A proline on a surface loop lies at the heart of this binding site, with aromatic side chains from the starting nanobody gathered around it. The target is a NIPSNAP family containing protein from Pseudomonadota, and the binder is a 118-residue VHH. All structures and binding outcomes here are computed predictions, not laboratory measurements.

Target sequence: MINQLRIYEIFEPNKAAFHARFRDHAMRIMKRYGFELVGMWEAQSAQRLEFVYILAWPDLETKNRSWAAFMADEEWSEIKRASRACHGDLVGVIEDRIMTPTDYAPRTGTA

Starting nanobody: EVQLVESGGGLVQPGRSLTLSCAASGFSIDDYWMGWYRQAPGKQRELVAAIRGLIPYYADSVKGRFTISRDNAKNSIYLQMNSLRPEDTALYYCAALRSFRAESPDYWGQGTQVTVSS

This is the structural model for those sequences.
């Protein structure tokens, strides 16, 4: 079992559009492809505004297959196209880290 | 009143195939990793296969031989078991697992016996 940390640069002028797209569309479509969202946060650094989320996967192979299927999804592709036409790119730099849970970490939330 | 009801077990010869079915009621399978566990005599239960959305997961011991699938209209999952071996003899349980981080599934079926013997 592994976790995946995703850090998106997002932008103050259109962060409402970003959150609407993620909340109303991305999460639903991710569920179609076996995504397990552990948590989601907004974060501010000196350099940028960020959206941070953590996923859980049974293994790396499953993560890779699920991401490929999600990114190929036609509904998601159209939502991104329409969003870009209206607002430009909602996401800037993306950081992505594969993480192995420690066995002593406190439990957070349900499962 | 959550229920998971397995069917399709039986006695088969090595090399043959079986299909197990599991019908779920009282919850939607869309919110879970739905899976098959098996327990051979004297052994611990082990996860064999699981599915969430359209994405399957398989234990190494069954990759290429077993296929998990789901039918949302029937709120059911299936396990197609091909090229069965005597080592596949076990009691097979349907289970619902909210997260792979959980220590055990939230719900279990009663099990269906699969016996592979000549």
């Amino acid at each position: 079992m592994i976790n995946q940390l995703r850090i998106y640069e997002i932008f103050e002028p259109n962060k409402a559009a970003f959150h609407a797209r993620f909340r109303d569309h991305a999460m639903r479509i991710m569920k179609r492809y076996g995504f397990e969202l552990v948590g989601m946060w907004e974060a501010q650094s000196a350099q940028r505004l960020e959206f941070v989320y953590i996923l859980a996967w049974p293994d790396l192979e499953t993560k890779n297959r699920s991401w490929a299927a999600f990114m190929a999804d036609e509904e998601w592709s159209e939502i991104k196209r329409a969003s870009r036409a209206c607002h430009g790119d909602l996401v800037g730099v993306i950081e992505d880290r594969i993480m192995t849970p420690t066995d002593y970490a406190p439990r957070t939330g349900t499962a | 009143e959550v229920q998971l009801v397995e069917s399709g077990g039986g006695l088969v010869q090595p090399g043959r195939s079986l299909t197990l079915s599991c019908a779920a009621s009282g919850f939607s399978i869309d919110d879970y990793w739905m899976g098959w566990y098996r327990q051979a005599p004297g052994k611990q239960r082990e996860l064999v296969a699981a599915i969430r959305g359209l994405i399957p997961y398989y234990a190494d011991s069954v990759k290429g031989r077993f296929t998990i699938s789901r039918d949302n209209a029937k709120n059911s999952i299936y396990l197609q078991m091909n090229s069965l071996r005597p080592e596949d003899t076990a009691l097979y349980y349907c289970a619902a697992l909210r997260s792979f981080r959980a220590e055990s599934p939230d719900y279990w079926g009663q099990g269906t016996q699969v016996t592979v013997s000549s």

Residues are numbered sequentially along each chain, without an antibody numbering scheme. The target's proline is P58, and the binder meets it with W33 from CDR1, Y57 from CDR2 and F100 from CDR3. CDR2 also lies along the target's R32 to F35, where a helix gives way to a loop, while CDR3 reaches toward the target's N-terminus. Each variant is built on and compared with the parent sequence, meaning the best design so far.

## A102R in CDR3

The predicted verdict on A102R is that it is inconsequential. The alanine has no stable contact with the target, whereas the arginine hydrogen bonds to the backbone of target G109. A bond between a flexible side chain and a terminal loop may gain little more than it costs in lost motion. The parent sequence keeps A102.

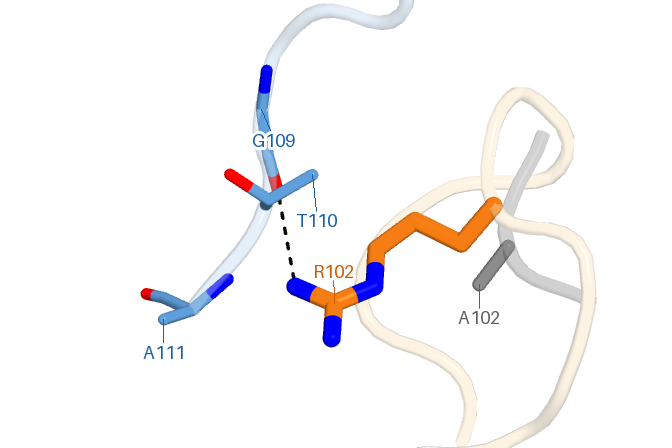
A102R beside target G109, T110 and A111, with the old side chain in gray, the new one in orange and target residues in blue. Only one of the repeated predictions is pictured each time, with dashes for its possible hydrogen bonds; the discussion ignores those that don't recur across predictions.

## G53F in CDR2

After G53F, the binder is expected to bind about as before. The glycine only grazes target K31, R32 and G34, and the new ring settles against R32. Its neighbors shift too. Binder R52 moves its hydrogen bond from the backbone of target F35 to that of K31, binder W33 trades target P58 for G34, and binder I55 picks up target R65. The salt bridge from binder D31 to target K31 is lost. Gains and losses appear to cancel, and the glycine stays.

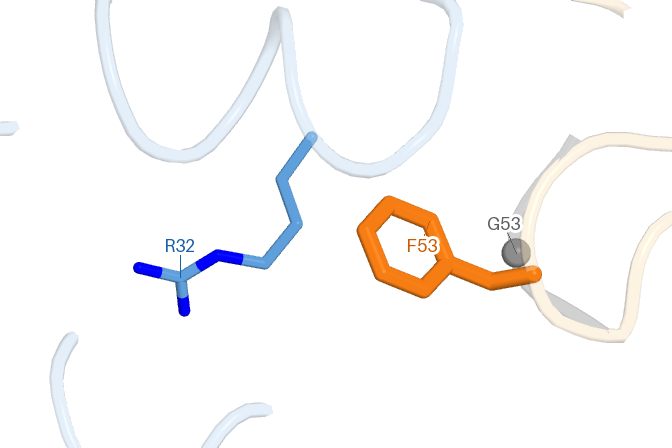
G53F next to target R32, with the old binder laid onto the new pose.

## R101V in CDR3

With R101V, predicted affinity falls far below that of the parent sequence. The arginine rests against target M1, V38 and A56, but the valine variant has no reliably modelled binding position. Although those partners are hydrophobic, a short, branched, nonpolar side chain seems a poor way to meet them. The mutation is dropped.

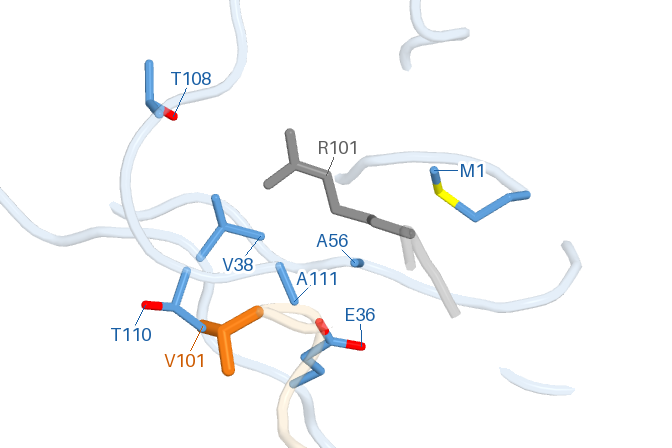
R101V laid onto the earlier pose, near target M1, E36, V38 and A56.

## R101Y in CDR3

In the computational screen, R101Y is predicted to weaken binding greatly. Again no dependable complex emerges, so nothing shows what becomes of the contacts with target M1, V38 and A56. A rigid ring may not fit where the flexible arginine does. The parent sequence is unchanged.

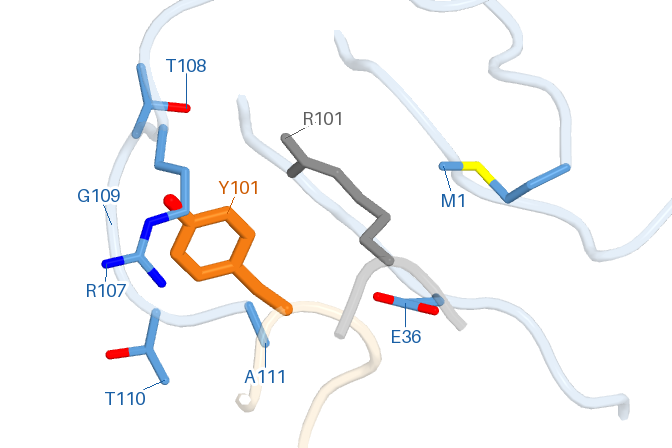
R101Y laid onto the earlier pose, near target M1, E36 and R107 through A111.

## L54I+Y57H in CDR2

The computed verdict on L54I+Y57H is beneficial. Like the leucine before it, I54 sits against target Y33 and makes a backbone-to-backbone hydrogen bond with target R32. The smaller ring of H57 stays on target P58 but gives up the tyrosine's contact with target D59. These contacts do not explain the gain, and neither mutation can be credited alone. Both enter the parent sequence.

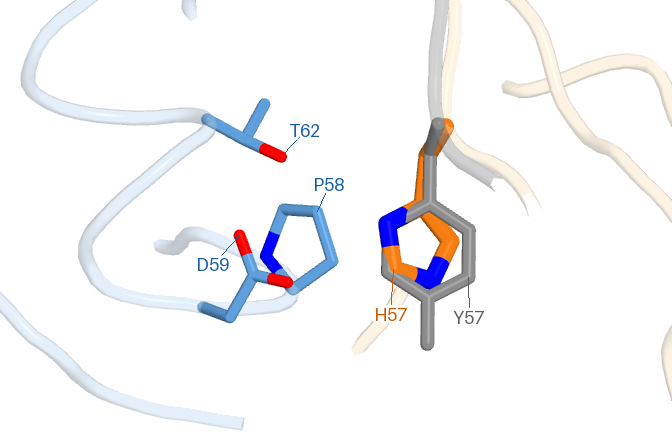
Y57H beside target P58, D59 and T62.

## R101N in CDR3

After R101N, the binder is predicted to bind tighter. In the current parent sequence, the arginine only brushes target M1, P106, R107 and T108. The asparagine nestles against M1 and hydrogen bonds to N3, on a target strand. Binder R52 also gains contact with target F35, and binder F100 with target M1.

A compact amide can both donate and accept hydrogen bonds, which suits an asparagine partner. It plausibly offers the polarity that valine lacks without the bulk of tyrosine. N101 is carried forward.

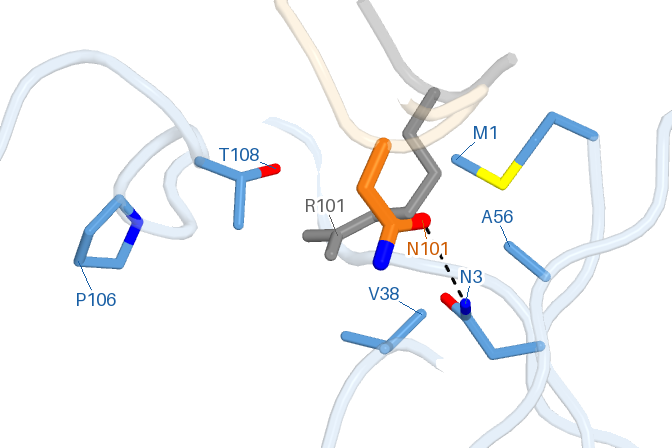
R101N among target M1, N3, V38, A56, P106 and T108.

## R52Y in CDR2

The R52Y variant has far lower predicted affinity than the parent sequence. The arginine lies along target G34, F35 and E36 and hydrogen bonds to the F35 backbone. With tyrosine, the nanobody docks differently, and the ring ends up against target N64 and A68. This suggests that the arginine helps set the binder's orientation, and it is retained.

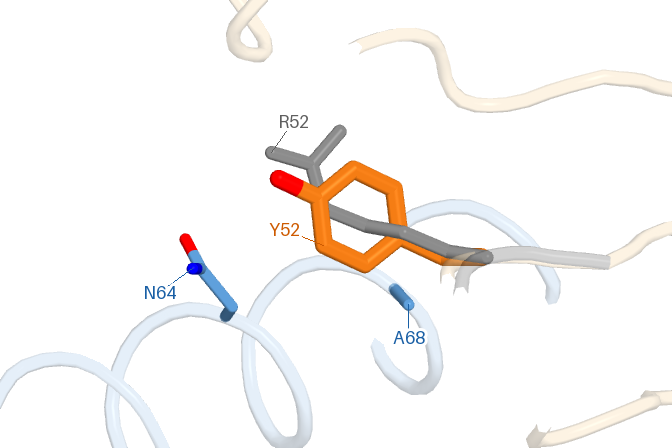
R52Y with target N64 and A68, the old binder laid onto the new pose.

## R98L in CDR3

The screen predicts that R98L weakens binding. Both side chains only skim target E36, so direct contacts do not account for the loss. One possibility is that the arginine's positive charge attracts the glutamate from a distance. R98 stays.

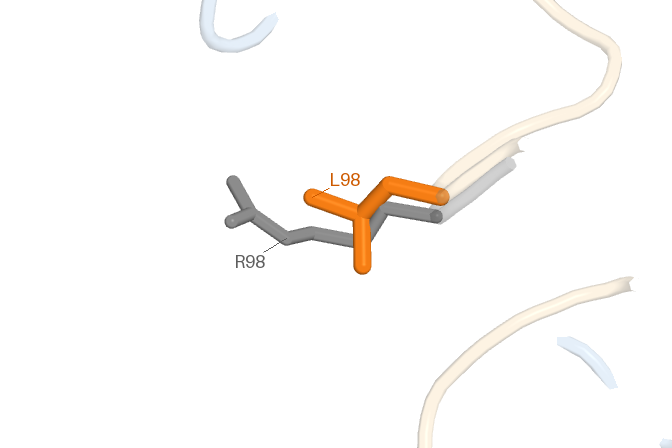
R98L, with no target residue close enough to be drawn.

## F100W+N101W in CDR3

The predicted verdict on F100W+N101W is strongly detrimental. W100 keeps the phenylalanine's contacts with target M1 and P58 and its backbone hydrogen bond to target E36, and adds target A56 and W57. Binder W101 touches target M1, N3, P101 and A105, but the hydrogen bond to N3 is gone. That loss, or crowding from two adjacent tryptophans, may outweigh the wider contact. This variant cannot separate the two mutations, and it is set aside.

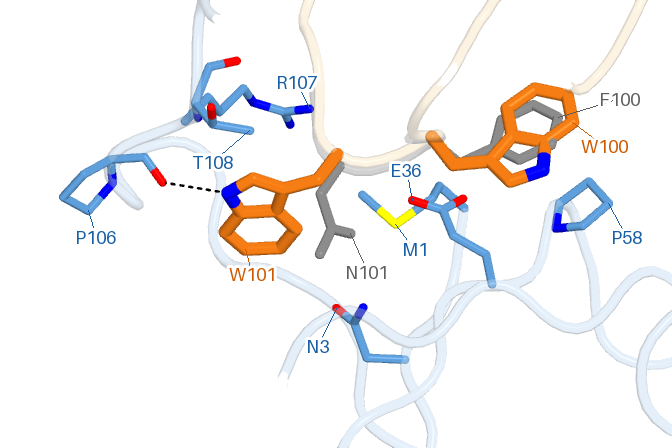
F100W+N101W near target M1, N3, E36, P58 and P106 through T108.

## F100W in CDR3

After F100W alone, the binder is expected to bind tighter. The larger ring again extends beyond target M1 and P58 to the strand residues A56 and W57, and the backbone hydrogen bond to target E36 holds. Elsewhere, binder W33 gains target G34, while binder R52 loses its packing against target F35 and E36 but keeps its hydrogen bond.

Tryptophan probably covers this largely nonpolar patch more fully than phenylalanine can. The result also points to N101W as the trouble in the previous variant, at least when it sits beside W100. F100W joins the parent sequence.

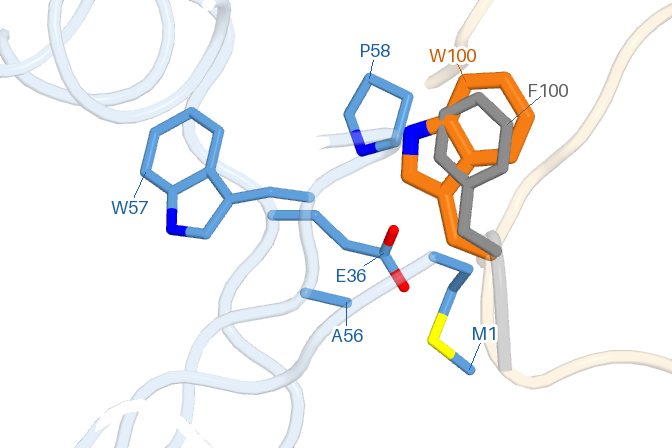
F100W with target M1, E36, A56, W57 and P58.

## R52T in CDR2

With R52T, predicted affinity drops far below that of the parent sequence. The arginine lies over target G34 and bonds to the F35 backbone, whereas the threonine variant cannot be placed on the target with confidence. Threonine can donate a hydrogen bond, but it is probably too short to make this one. The mutation is discarded.

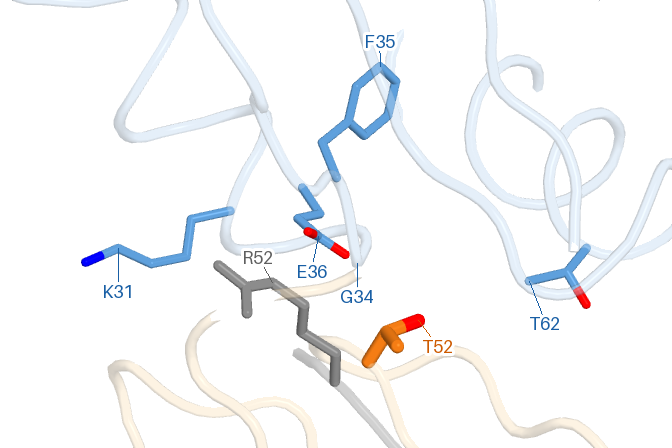
R52T laid onto the earlier pose, near target K31, G34, F35, E36 and T62.

## I55H in CDR2

In the screen, I55H is predicted to weaken binding sharply. The isoleucine tucks against target Y33, G34 and S66, where two helices come together. Histidine yields no trustworthy complex, perhaps because a flat, polar ring is a poor substitute for a branched hydrocarbon in this space. I55 remains.

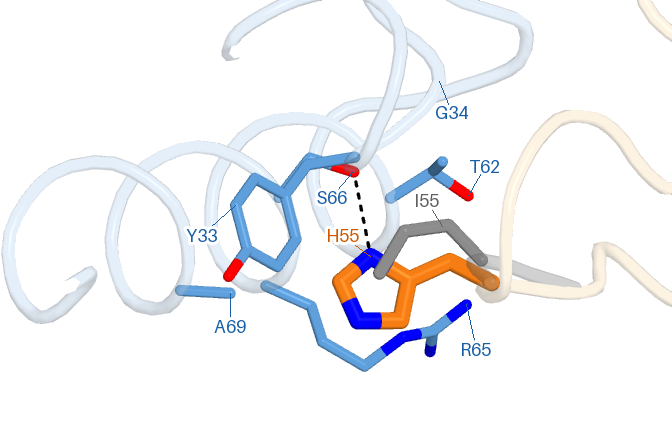
I55H among target Y33, G34, T62, R65, S66 and A69.

## R52H+W100F in CDR2 and CDR3

The computed verdict on R52H+W100F is severely detrimental. The variant removes both the arginine that bonds to target F35 and the tryptophan that covers target M1, A56, W57 and P58, and its binding position is uncertain. Earlier designs dock with F100, so R52H is the likelier main cause, though it is not tested alone. Neither mutation is kept.

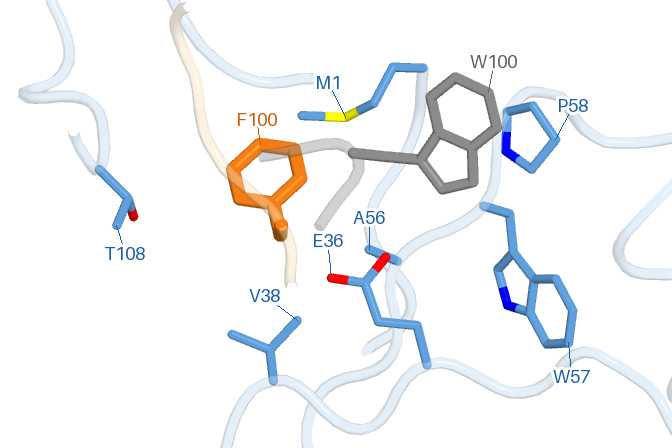
W100F with the variant laid onto the earlier pose, near target M1, E36, A56, W57 and P58.

## R52N in CDR2

After R52N, the binder is predicted to bind far more loosely. No convincing arrangement replaces the arginine's hold on target G34 and F35. Tyrosine, threonine, histidine and asparagine can all form hydrogen bonds, so polarity alone seems insufficient here. Arginine's reach and charged tip probably matter, and the parent sequence keeps it.

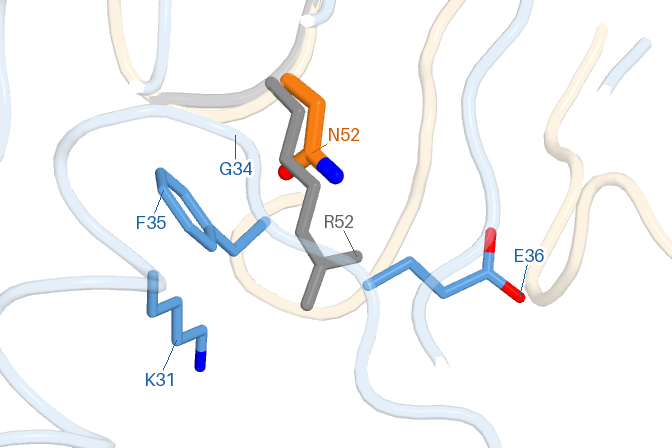
R52N beside target K31, G34, F35 and E36.

## I54V in CDR2

The I54V variant roughly matches the parent sequence in predicted affinity. Valine preserves both the contact with target Y33 and the backbone-to-backbone hydrogen bond with target R32. Leucine makes the same contacts, which suggests that the main chain does much of the work and the exact aliphatic side chain matters less. I54 stays.

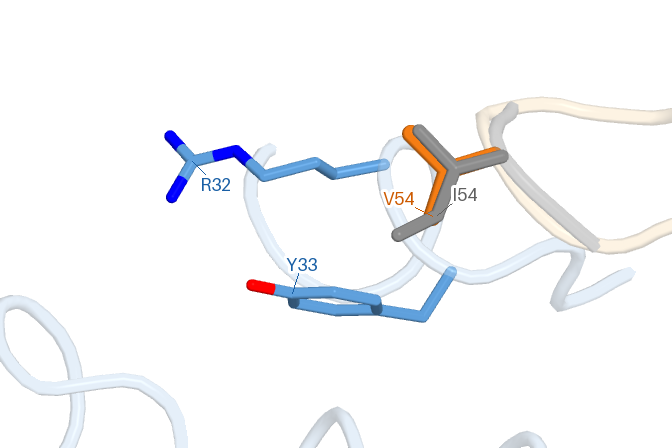
I54V beside target R32 and Y33.

## W33L in CDR1

The screen predicts that W33L greatly weakens binding. The tryptophan bridges target G34 and P58, which belong to separate loops, and the leucine variant has no well-defined place on the target. Leucine is hydrophobic too, but it probably lacks the broad, flat face needed to cover both residues. W33 is retained.

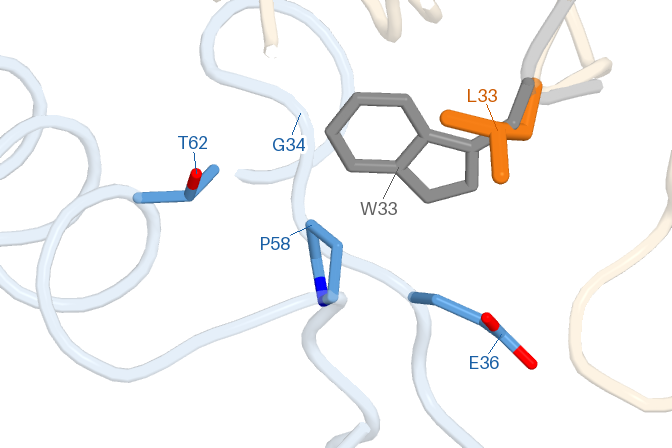
W33L laid onto the earlier pose, near target G34, E36, P58 and T62.

## The final design

The best design overall carries L54I+Y57H+F100W+R101N. It is predicted to bind far better than the starting nanobody, and its interface is modelled with confidence.

Final sequence: EVQLVESGGGLVQPGRSLTLSCAASGFSIDDYWMGWYRQAPGKQRELVAAIRGIIPHYADSVKGRFTISRDNAKNSIYLQMNSLRPEDTALYYCAALRSWNAESPDYWGQGTQVTVSS

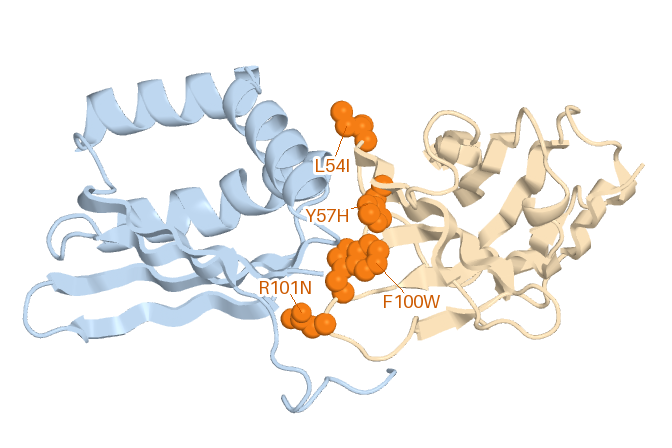
The whole final complex, with the target in pale blue, the binder in pale orange and side chains that differ from the start as orange spheres.

## What this target wants

The predictions favor broad aromatic side chains around target P58. Binder W33 links that proline to target G34, and binder W100 spreads from it across target M1, A56 and W57. Binder H57 also touches the proline and hydrogen bonds to target T62 in the final model, although its benefit is seen only together with L54I. At binder position 101, the favored residue is a small, polar asparagine that can bond to target N3.

In CDR2, the predictions favor arginine at 52 to reach the target's F35 backbone, isoleucine at 55 against target Y33 and S66, and an aliphatic residue at 54, where isoleucine and valine serve about equally. Binder R98 is preferred to leucine despite making little contact. The final model also has polar links from binder D31, P56, S99 and E103 to target K31, R65, E36 and T108, respectively, but no variant tests them.

The changes to avoid, by these predictions, are replacing binder R52, shrinking W33 to leucine, putting histidine at 55, and placing valine or a large aromatic at 101. Extra contacts from binder positions 53 and 102 bring no clear predicted gain. What the models favor is a close aromatic fit around the proline, flanked by polar side chains of the right length for their partners.